Designing a minibinder against a Micrococcales Fur family regulator

The target is a Fur family transcriptional regulator from Micrococcales, possibly just one domain of it. The site considered here combines helical surface with nearby loops and a few strand residues.

Target sequence: MPTQDAAAAPTGEGEAEWENAVHEAGLRMTEPRRRVLQALEQLGHATPEVLVAHLSAQGSPLPASTVYRNLESLARAGLVRHSHMHEGVAAYHLPTHGQHLHLVCRECGRVIEAAPDLARDLARNLHRAHGFDADVTHMAIDGRCSACREERIS

Starting minibinder, 89 residues: GEKFFEFLKKKKFKNEEEMIEFLREEFEKLKEKYEKVKSRREKRKVLYNMAQLIMVIDESAKGEPSEELRKELEKAAKEFVKLYKEVNR

In silico complex, binder last:
Amino acid sequence: MPTQDAAAAPTGEGEAEWENAVHEAGLRMTEPRRRVLQALEQLGHATPEVLVAHLSAQGSPLPASTVYRNLESLARAGLVRHSHMHEGVAAYHLPTHGQHLHLVCRECGRVIEAAPDLARDLARNLHRAHGFDADVTHMAIDGRCSACREERIS
Amino acid sequence: GEKFFEFLKKKKFKNEEEMIEFLREEFEKLKEKYEKVKSRREKRKVLYNMAQLIMVIDESAKGEPSEELRKELEKAAKEFVKLYKEVNR
């Protein structure tokens, strides 16, 4: 149960963290890059389409090609991560946001961030049965959220 | 989702007036659909289509929209964000 203190200090000042990370990666902090990182911090997970719409709504639009290029360069540098969320759609997030299990509703696309220890027994069983060391902090588990399950029953 | 995005990608515009007209018409259809569907799941699908529409129009302008188109994109995007927050509340 390490590092709850680090996870508990998310006071929106994560700008200093990813600003430092950009510098350490040898990248220049350009204005488009800052806007993309800020949008990801505000949204948590976002597809490029959602990022473009969000930036437009803030009065700070970026061309879609600029958003794609920045996401690609940031991902290559390890400053953002992407995951295959639902129906082949790639969503992006900051690396610190990926310290959880992601429970993905296949029906509505909701992403629930769950504690990695919920997967502890699964990881142990995979190791025991197959010698496989699962990385539970990068797992996405597809399923159906309670809201969608209740709608079908109703 | 995929069918709507395929429809959008095939659309070609002669000028920004056509882009604006298309944006207004399609966004209003999506807003009406958003209000008609009852489940959060269906509302999220409509919201994703709204974001796709905004992105495609923005791409068609190649990042250099006129002031009029920019204002229309911002108007649509603000409404999208409002509804996005409502569904994800």
């Amino acid at each position: 149960m390490p590092t709850q203190d680090a996870a508990a200090a998310p006071t929106g000042e994560g700008e200093a963290e990813w600003e430092n990370a950009v510098h350490e990666a040898g990248l220049r902090m350009t204005e488009p890059r800052r806007r993309v990182l800020q949008a990801l911090e505000q949204l948590g997970h976002a597809t490029p389409e959602v990022l473009v719409a969000h930036l437009s709504a803030q009065g700070s639009p970026l061309p879609a090609s600029t958003v794609y290029r920045n996401l690609e360069s940031l991902a290559r540098a390890g400053l953002v991560r992407h995951s295959h969320m639902h129906e082949g759609v790639a969503a992006y997030h900051l690396p610190t946001h990926g310290q959880h299990l992601h429970l993905v509703c296949r029906e509505c696309g909701r992403v629930i961030e769950a504690a990695p220890d919920l997967a502890r027994d699964l990881a142990r069983n995979l190791h025991r049965a197959h010698g496989f060391d699962a990385d539970v902090t990068h797992m996405a588990i597809d399923g159906r959220c309670s809201a969608c399950r209740e709608e079908r029953i109703s | 989702g995929e069918k709507f995005f395929e429809f959008l990608k095939k659309k070609k515009f002669k000028n920004e007036e056509e882009m604006i007209e298309f944006l207004r018409e399609e966004f209003e259809k999506l807003k009406e659909k958003y209000e008609k569907v009852k489940s959060r799941r269906e509302k999220r699908k409509v919201l994703y289509n709204m974001a796709q529409l905004i992105m495609v129009i923005d791409e068609s302008a190649k990042g250099e929209p006129s002031e009029e188109l920019r204002k229309e994109l911002e108007k649509a995007a603000k409404e999208f964000v409002k509804l996005y927050k409502e569904v994800n509340r």

All structures here are predicted, and every verdict on binding is computed from them rather than measured. Each trial modifies the reference, meaning the best design so far, and substitutions always refer to the binder.

Trial 1 is Tyr48Arg/Ala77Glu, in helices 3 and 4. The starting binder has no reliable placement on the target, so neither original residue has contacts to assign. Per the prediction, the pair appears to compromise binding. The variant's placement is also uncertain, which leaves no structural explanation.

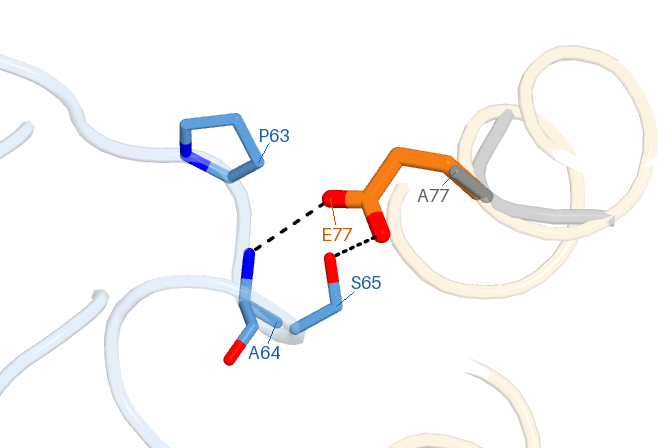
Ala77Glu near target Pro63, Ala64 and Ser65, with the old binder laid onto the new pose, the old side chain gray, the new one orange and target residues blue. Each close-up shows one of several predicted models, with close polar atoms joined by dashes; some don't hold up in repeat predictions, and the text doesn't count them.

Trial 2, Lys78Asp, reverses a charge on helix 4, where the lysine has no established partner. As modeled, it appears to impair binding to the target. Aspartate is a poor helix former, which may contribute, but there is still no trustworthy interface to inspect.

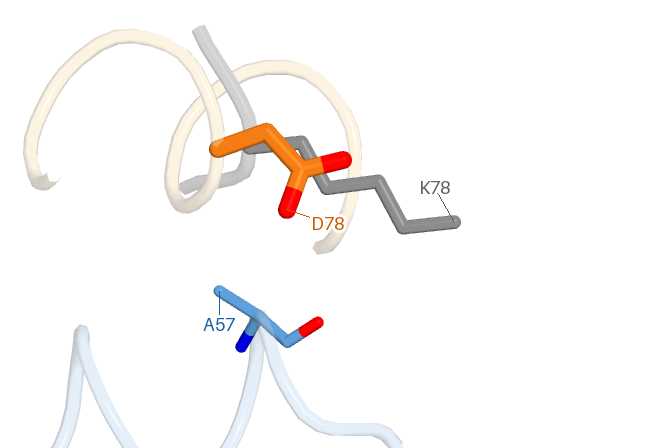
Lys78Asp beside target Ala57.

Trial 3 is Ile54Trp/Glu74Arg, enlarging a helix 3 side chain and reversing a helix 4 charge, again with no dependable starting contacts. Per the model, this probably impairs recognition of the target. The docking stays unresolved, and the two effects cannot be separated.

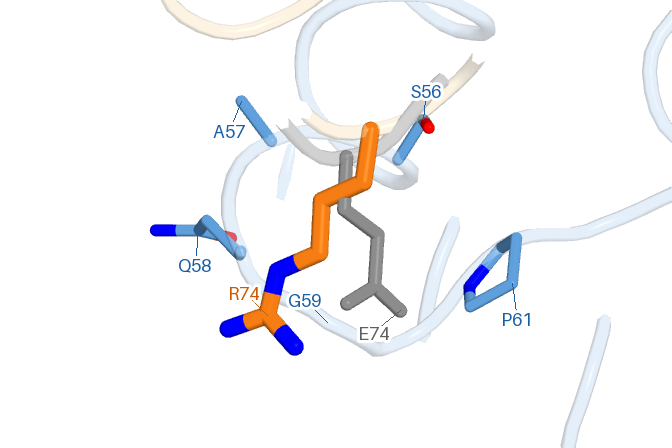
Glu74Arg near target Ser56, Ala57 and Gln58.

Trial 4, Tyr48Lys/Gly63Phe, replaces the helix 3 tyrosine and a loop glycine, neither with a known partner. The variant behaves as a compromised binder in the prediction and finds no convincing position. Both designs with a positive charge at 48 have now lost, though each carries a second substitution that could be responsible.

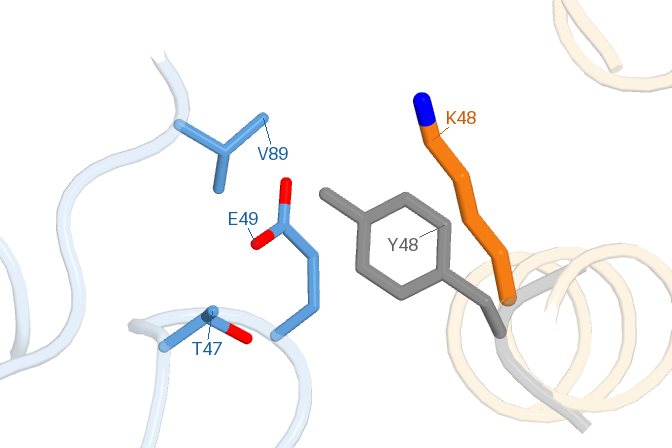
Tyr48Lys near target Thr47, Glu49 and Val89.

Trial 5 is Ala51Glu/Arg70Lys, in helices 3 and 4 of the same unplaced design. The modeled pair appears to weaken binding. With the geometry still uncertain, contacts cannot say why, and the starting design remains the reference.

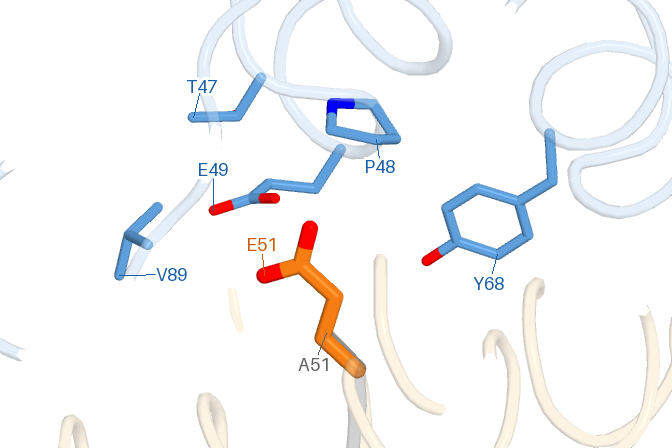
Ala51Glu near target Thr47, Glu49 and Tyr68, with the old binder laid onto the new pose.

Trial 6, Asp58Gln/Glu59Asp, alters adjacent acidic residues on helix 3, neither with assignable contacts. As modeled, it appears to enhance binding greatly, and it becomes the reference. The binder now has a defined position, with Gln58 hydrogen bonding to the backbone of target Leu62 and Asp59 to that of target Ala64. Glutamine reaches farther than aspartate and can donate as well as accept hydrogen bonds, while aspartate is a good acceptor for an exposed backbone NH. These bonds plausibly fix the helix in place, but neither substitution can take sole credit.

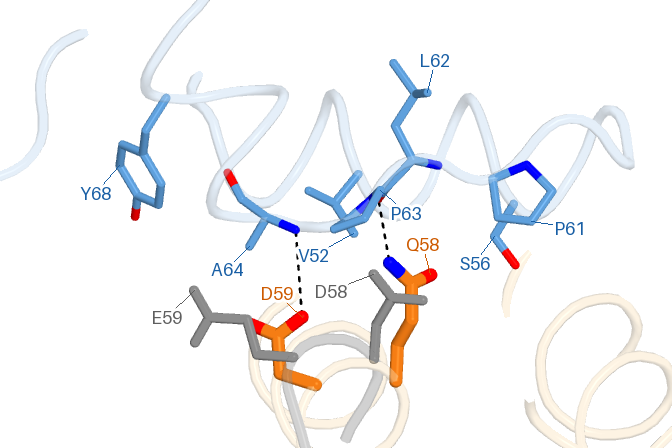
Asp58Gln/Glu59Asp near target Pro61, Leu62, Pro63 and Ala64.

Trial 7 is Gln58His/Arg89Ser. Gln58 holds the backbone of target Leu62, whereas the terminal Arg89 has no lasting contact. Per the model, the pair probably impairs recognition severely. His58 rests against target Pro61, Leu62 and Pro63, but the hydrogen bond is gone. The likeliest reading is that a rigid ring cannot reproduce the amide's bonding geometry, although an effect of Arg89Ser is not excluded.

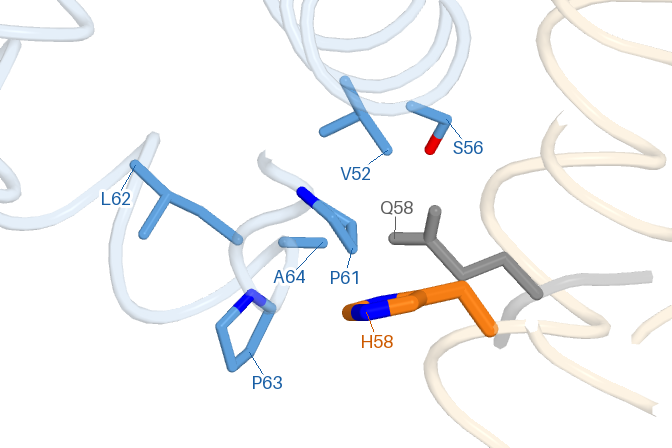
Gln58His beside target Pro61, Leu62 and Pro63.

Trial 8 is Tyr48Gln alone. In the reference, the tyrosine lies against target Glu49 and hydrogen bonds to it. The variant behaves as an improved binder in the prediction and is carried forward. Gln48 bonds to both Thr47 and Glu49 of the target and sits against that threonine, while binder Ala51 gains contact with target Val50. The slimmer amide seems to serve two polar partners and may let helix 3 settle closer. The earlier arginine and lysine lack this combination of donor and acceptor, though they were tried in a different background.

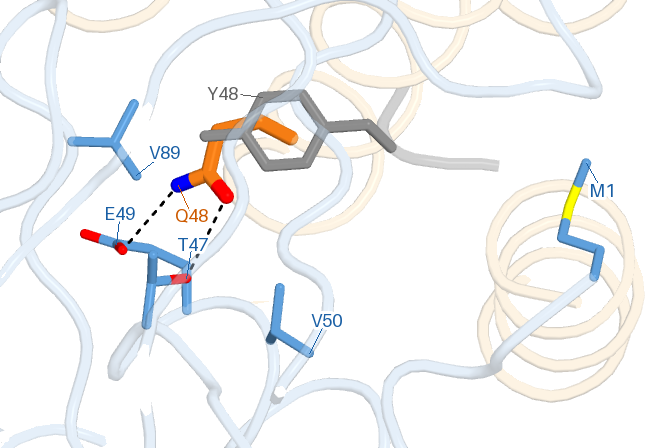
Tyr48Gln near target Thr47, Glu49 and Val50.

Trial 9 is Phe5Glu/Phe80Leu. Phe5 on helix 1 only grazes target Glu49, while Phe80 on helix 4 leans on target Val50 and Ala53. Per the prediction, the pair appears to be neutral, so the reference stays. Glu5 makes no persistent contact and Leu80 just reaches target Ala53. Binder Ala77 and Val81 gain contacts with target Ala53 and His54, respectively, while binder Arg40, Arg41 and Arg44 lose interactions with target Ala147, Glu87 and Cys108. Gains along helix 4 may offset those losses.

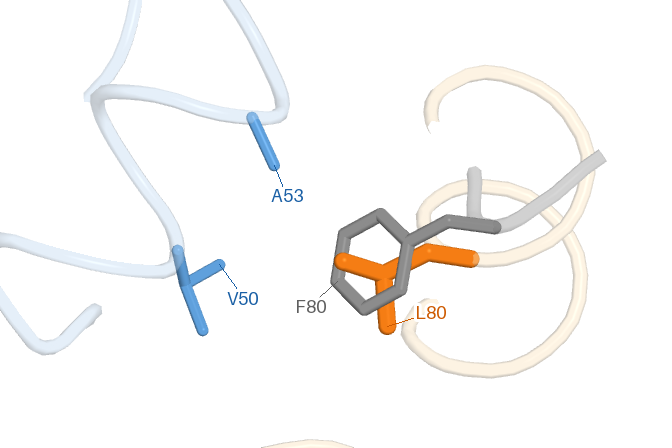
Phe80Leu beside target Val50 and Ala53.

Trial 10, Lys38Tyr, replaces a loop lysine that brushes target Glu151. As modeled, it appears to leave binding unaffected and is not kept. The tyrosine finds no stable partner, and binder Arg40 loses touch with target Ala147, suggesting that these peripheral contacts matter little.

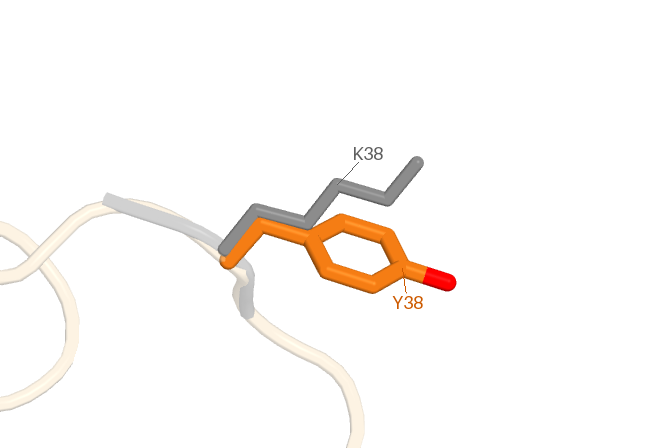
Lys38Tyr, with no target residue close enough to draw.

Trial 11 is Arg44Tyr/Ala77Arg. Arg44 on helix 3 touches target Cys108 and bonds to its backbone, and Ala77 nestles against target Ser56 and Ala57. Per the model, this probably damages recognition badly. The binder can no longer be placed reliably. Arginine may simply not fit where a methyl group meets the target helix, and the earlier design with glutamate at 77 also lost. The Arg44 bond disappeared without net cost in trial 9, which points toward position 77, but the new tyrosine could also interfere.

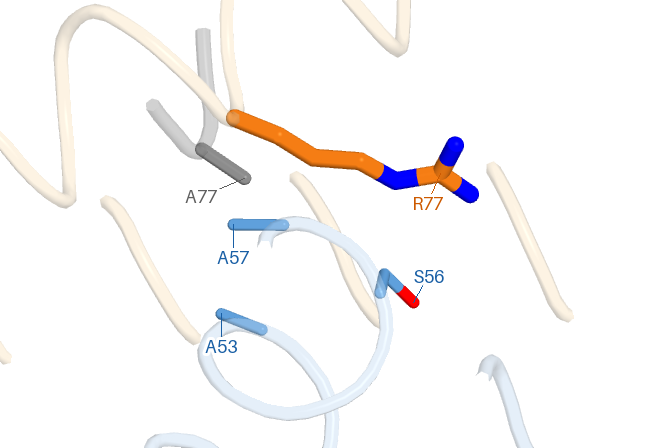
Ala77Arg near target Ala53, Ser56 and Ala57.

Trial 12 is Glu74Gln/Phe80Met, both on helix 4. Glu74 skims target Ser56, Ala57 and Gly59, and Phe80 contacts target Val50 and Ala53. The variant behaves as a better binder in the prediction and becomes the reference. Gln74 lies against target Ala57 and bonds to its backbone, while Met80 retains target Ala53. Binder Lys45 gains a salt bridge to target Glu87, and binder Val81 meets target His54. An amide can donate to the free carbonyls at a helix end, as a carboxylate cannot, and flexible methionine may ease the fit. Either or both could explain the gain.

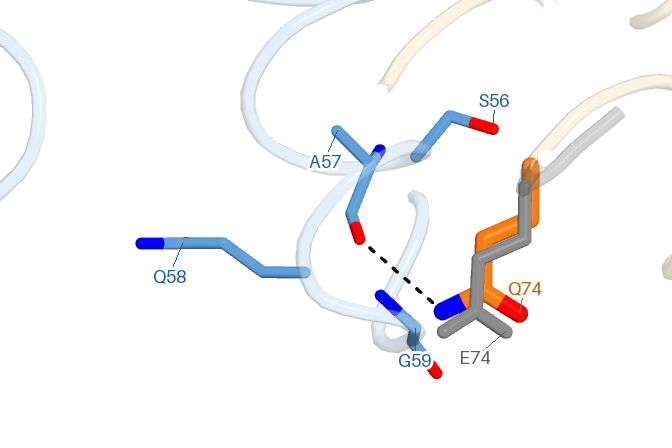
Glu74Gln near target Ser56, Ala57, Gln58 and Gly59.

Trial 13 is Glu42Gln/Met55Arg, on helix 3. Glu42 has no regular partner, but Met55 sits among target Glu49, Val52 and Ala64. Per the prediction, the pair appears to compromise binding. Arg55 keeps target Ala64, forms a salt bridge with target Glu49 and bonds to target Tyr68. However, it gives up target Val52, and binder Gln52 loses its contact with target Glu49. The new polar interactions probably do not repay the lost nonpolar packing and the cost of partly burying a charge, though Met55Arg is not tested alone.

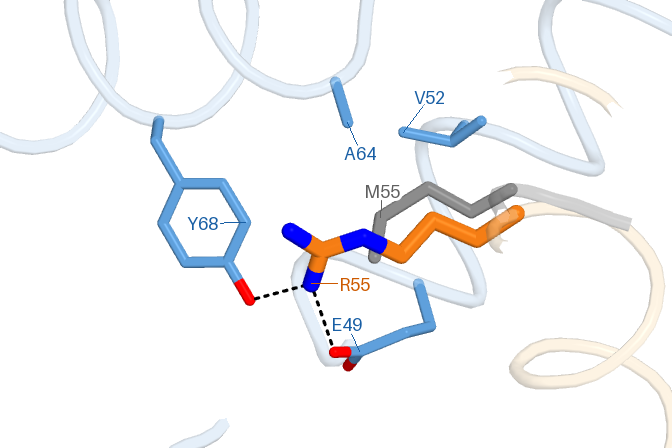
Met55Arg among target Glu49, Val52, Ala64 and Tyr68.

Trial 14, Lys29Leu/Glu64Gly, changes a helix 2 residue and a loop residue, neither consistently touching the target. As modeled, it appears to leave binding unchanged and is not adopted. Neither replacement engages the target. The salt bridge from binder Arg41 to target Glu87 disappears, so it may be dispensable.

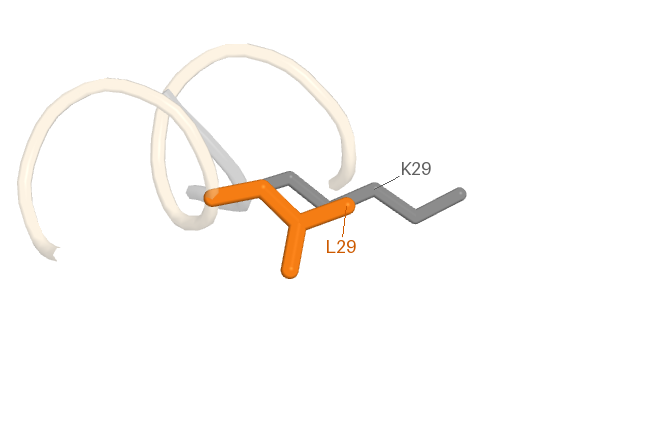
Lys29Leu, with no target residue near enough to show.

Trial 15 is Gly63Asp, at a loop position without sustained target contact. Per the model, it probably leaves recognition intact, and the reference stands. The aspartate has no partner either and presumably faces solvent.

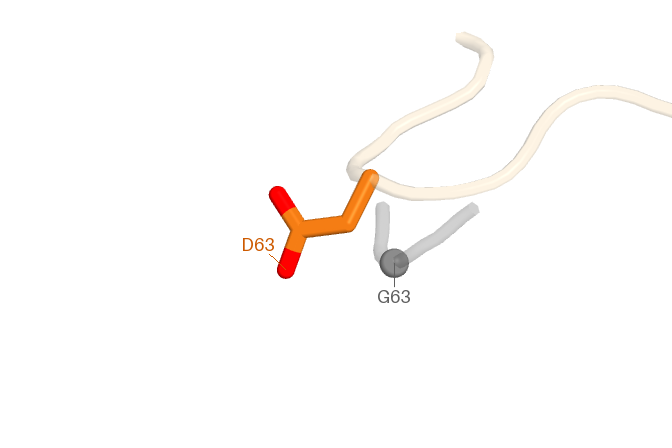
Gly63Asp, with no target residue within drawing range.

Trial 16, Asn15Ser/Ile57Val, shortens side chains in a loop and in helix 3, neither engaged with the target. The variant is predicted to behave much like the reference and is not retained. The new residues also stay off the interface. Binder Lys45 loses its salt bridge to target Glu87 without evident cost.

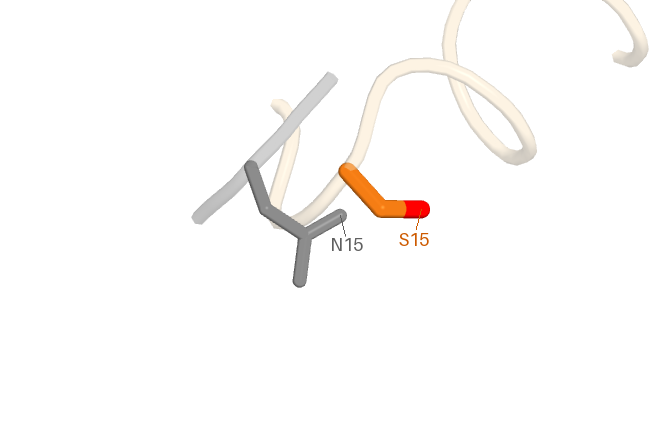
Asn15Ser, with no target residue close enough to appear.

The best design overall is the one from trial 12, carrying Tyr48Gln/Asp58Gln/Glu59Asp/Glu74Gln/Phe80Met. It is predicted to bind far better than the start, with a confidently modeled interface.

Final sequence: GEKFFEFLKKKKFKNEEEMIEFLREEFEKLKEKYEKVKSRREKRKVLQNMAQLIMVIQDSAKGEPSEELRKELQKAAKEMVKLYKEVNR

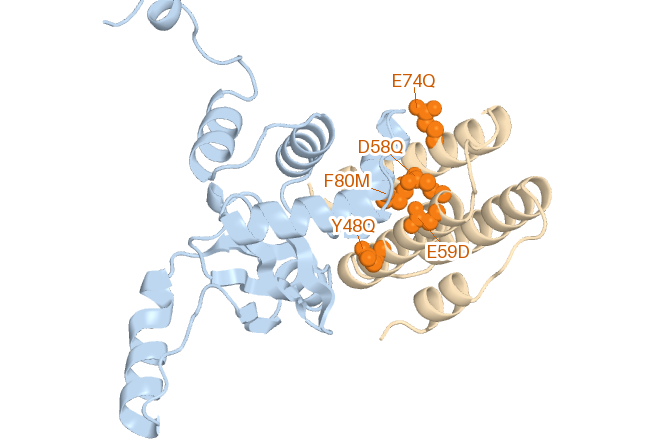
The final complex, with the target pale blue, the binder pale orange and side chains that differ from the start as orange spheres.

For this target, the predictions favor a binder whose helices 3 and 4 present neutral hydrogen bonding groups around a close-fitting, mostly nonpolar center. Glutamine suits binder position 48, facing target Thr47 and Glu49, and positions 58 and 74, facing the backbone of target Leu62 and Ala57. Binder Asp59 arrives together with Gln58, but its own bond is not among the final contacts.

In the center, binder Ala51 and Ala77 offer small side chains to the target helix, binder Met55 covers target Val52 and Ala64, and binder Ile54, Met80 and Val81 meet target Ala53 or His54. Binder Tyr84, never varied, rests on target Leu43 and Val50 and bonds to the backbone of target His45. At the edge, binder Arg41 and Lys45 pair with target Glu87, though either bridge seems individually expendable.

The predictions argue against histidine at binder position 58, arginine at 55 and large charged residues at 77, with the caution that each comes from paired substitutions. Changes confined to positions away from the interface bring no predicted gain.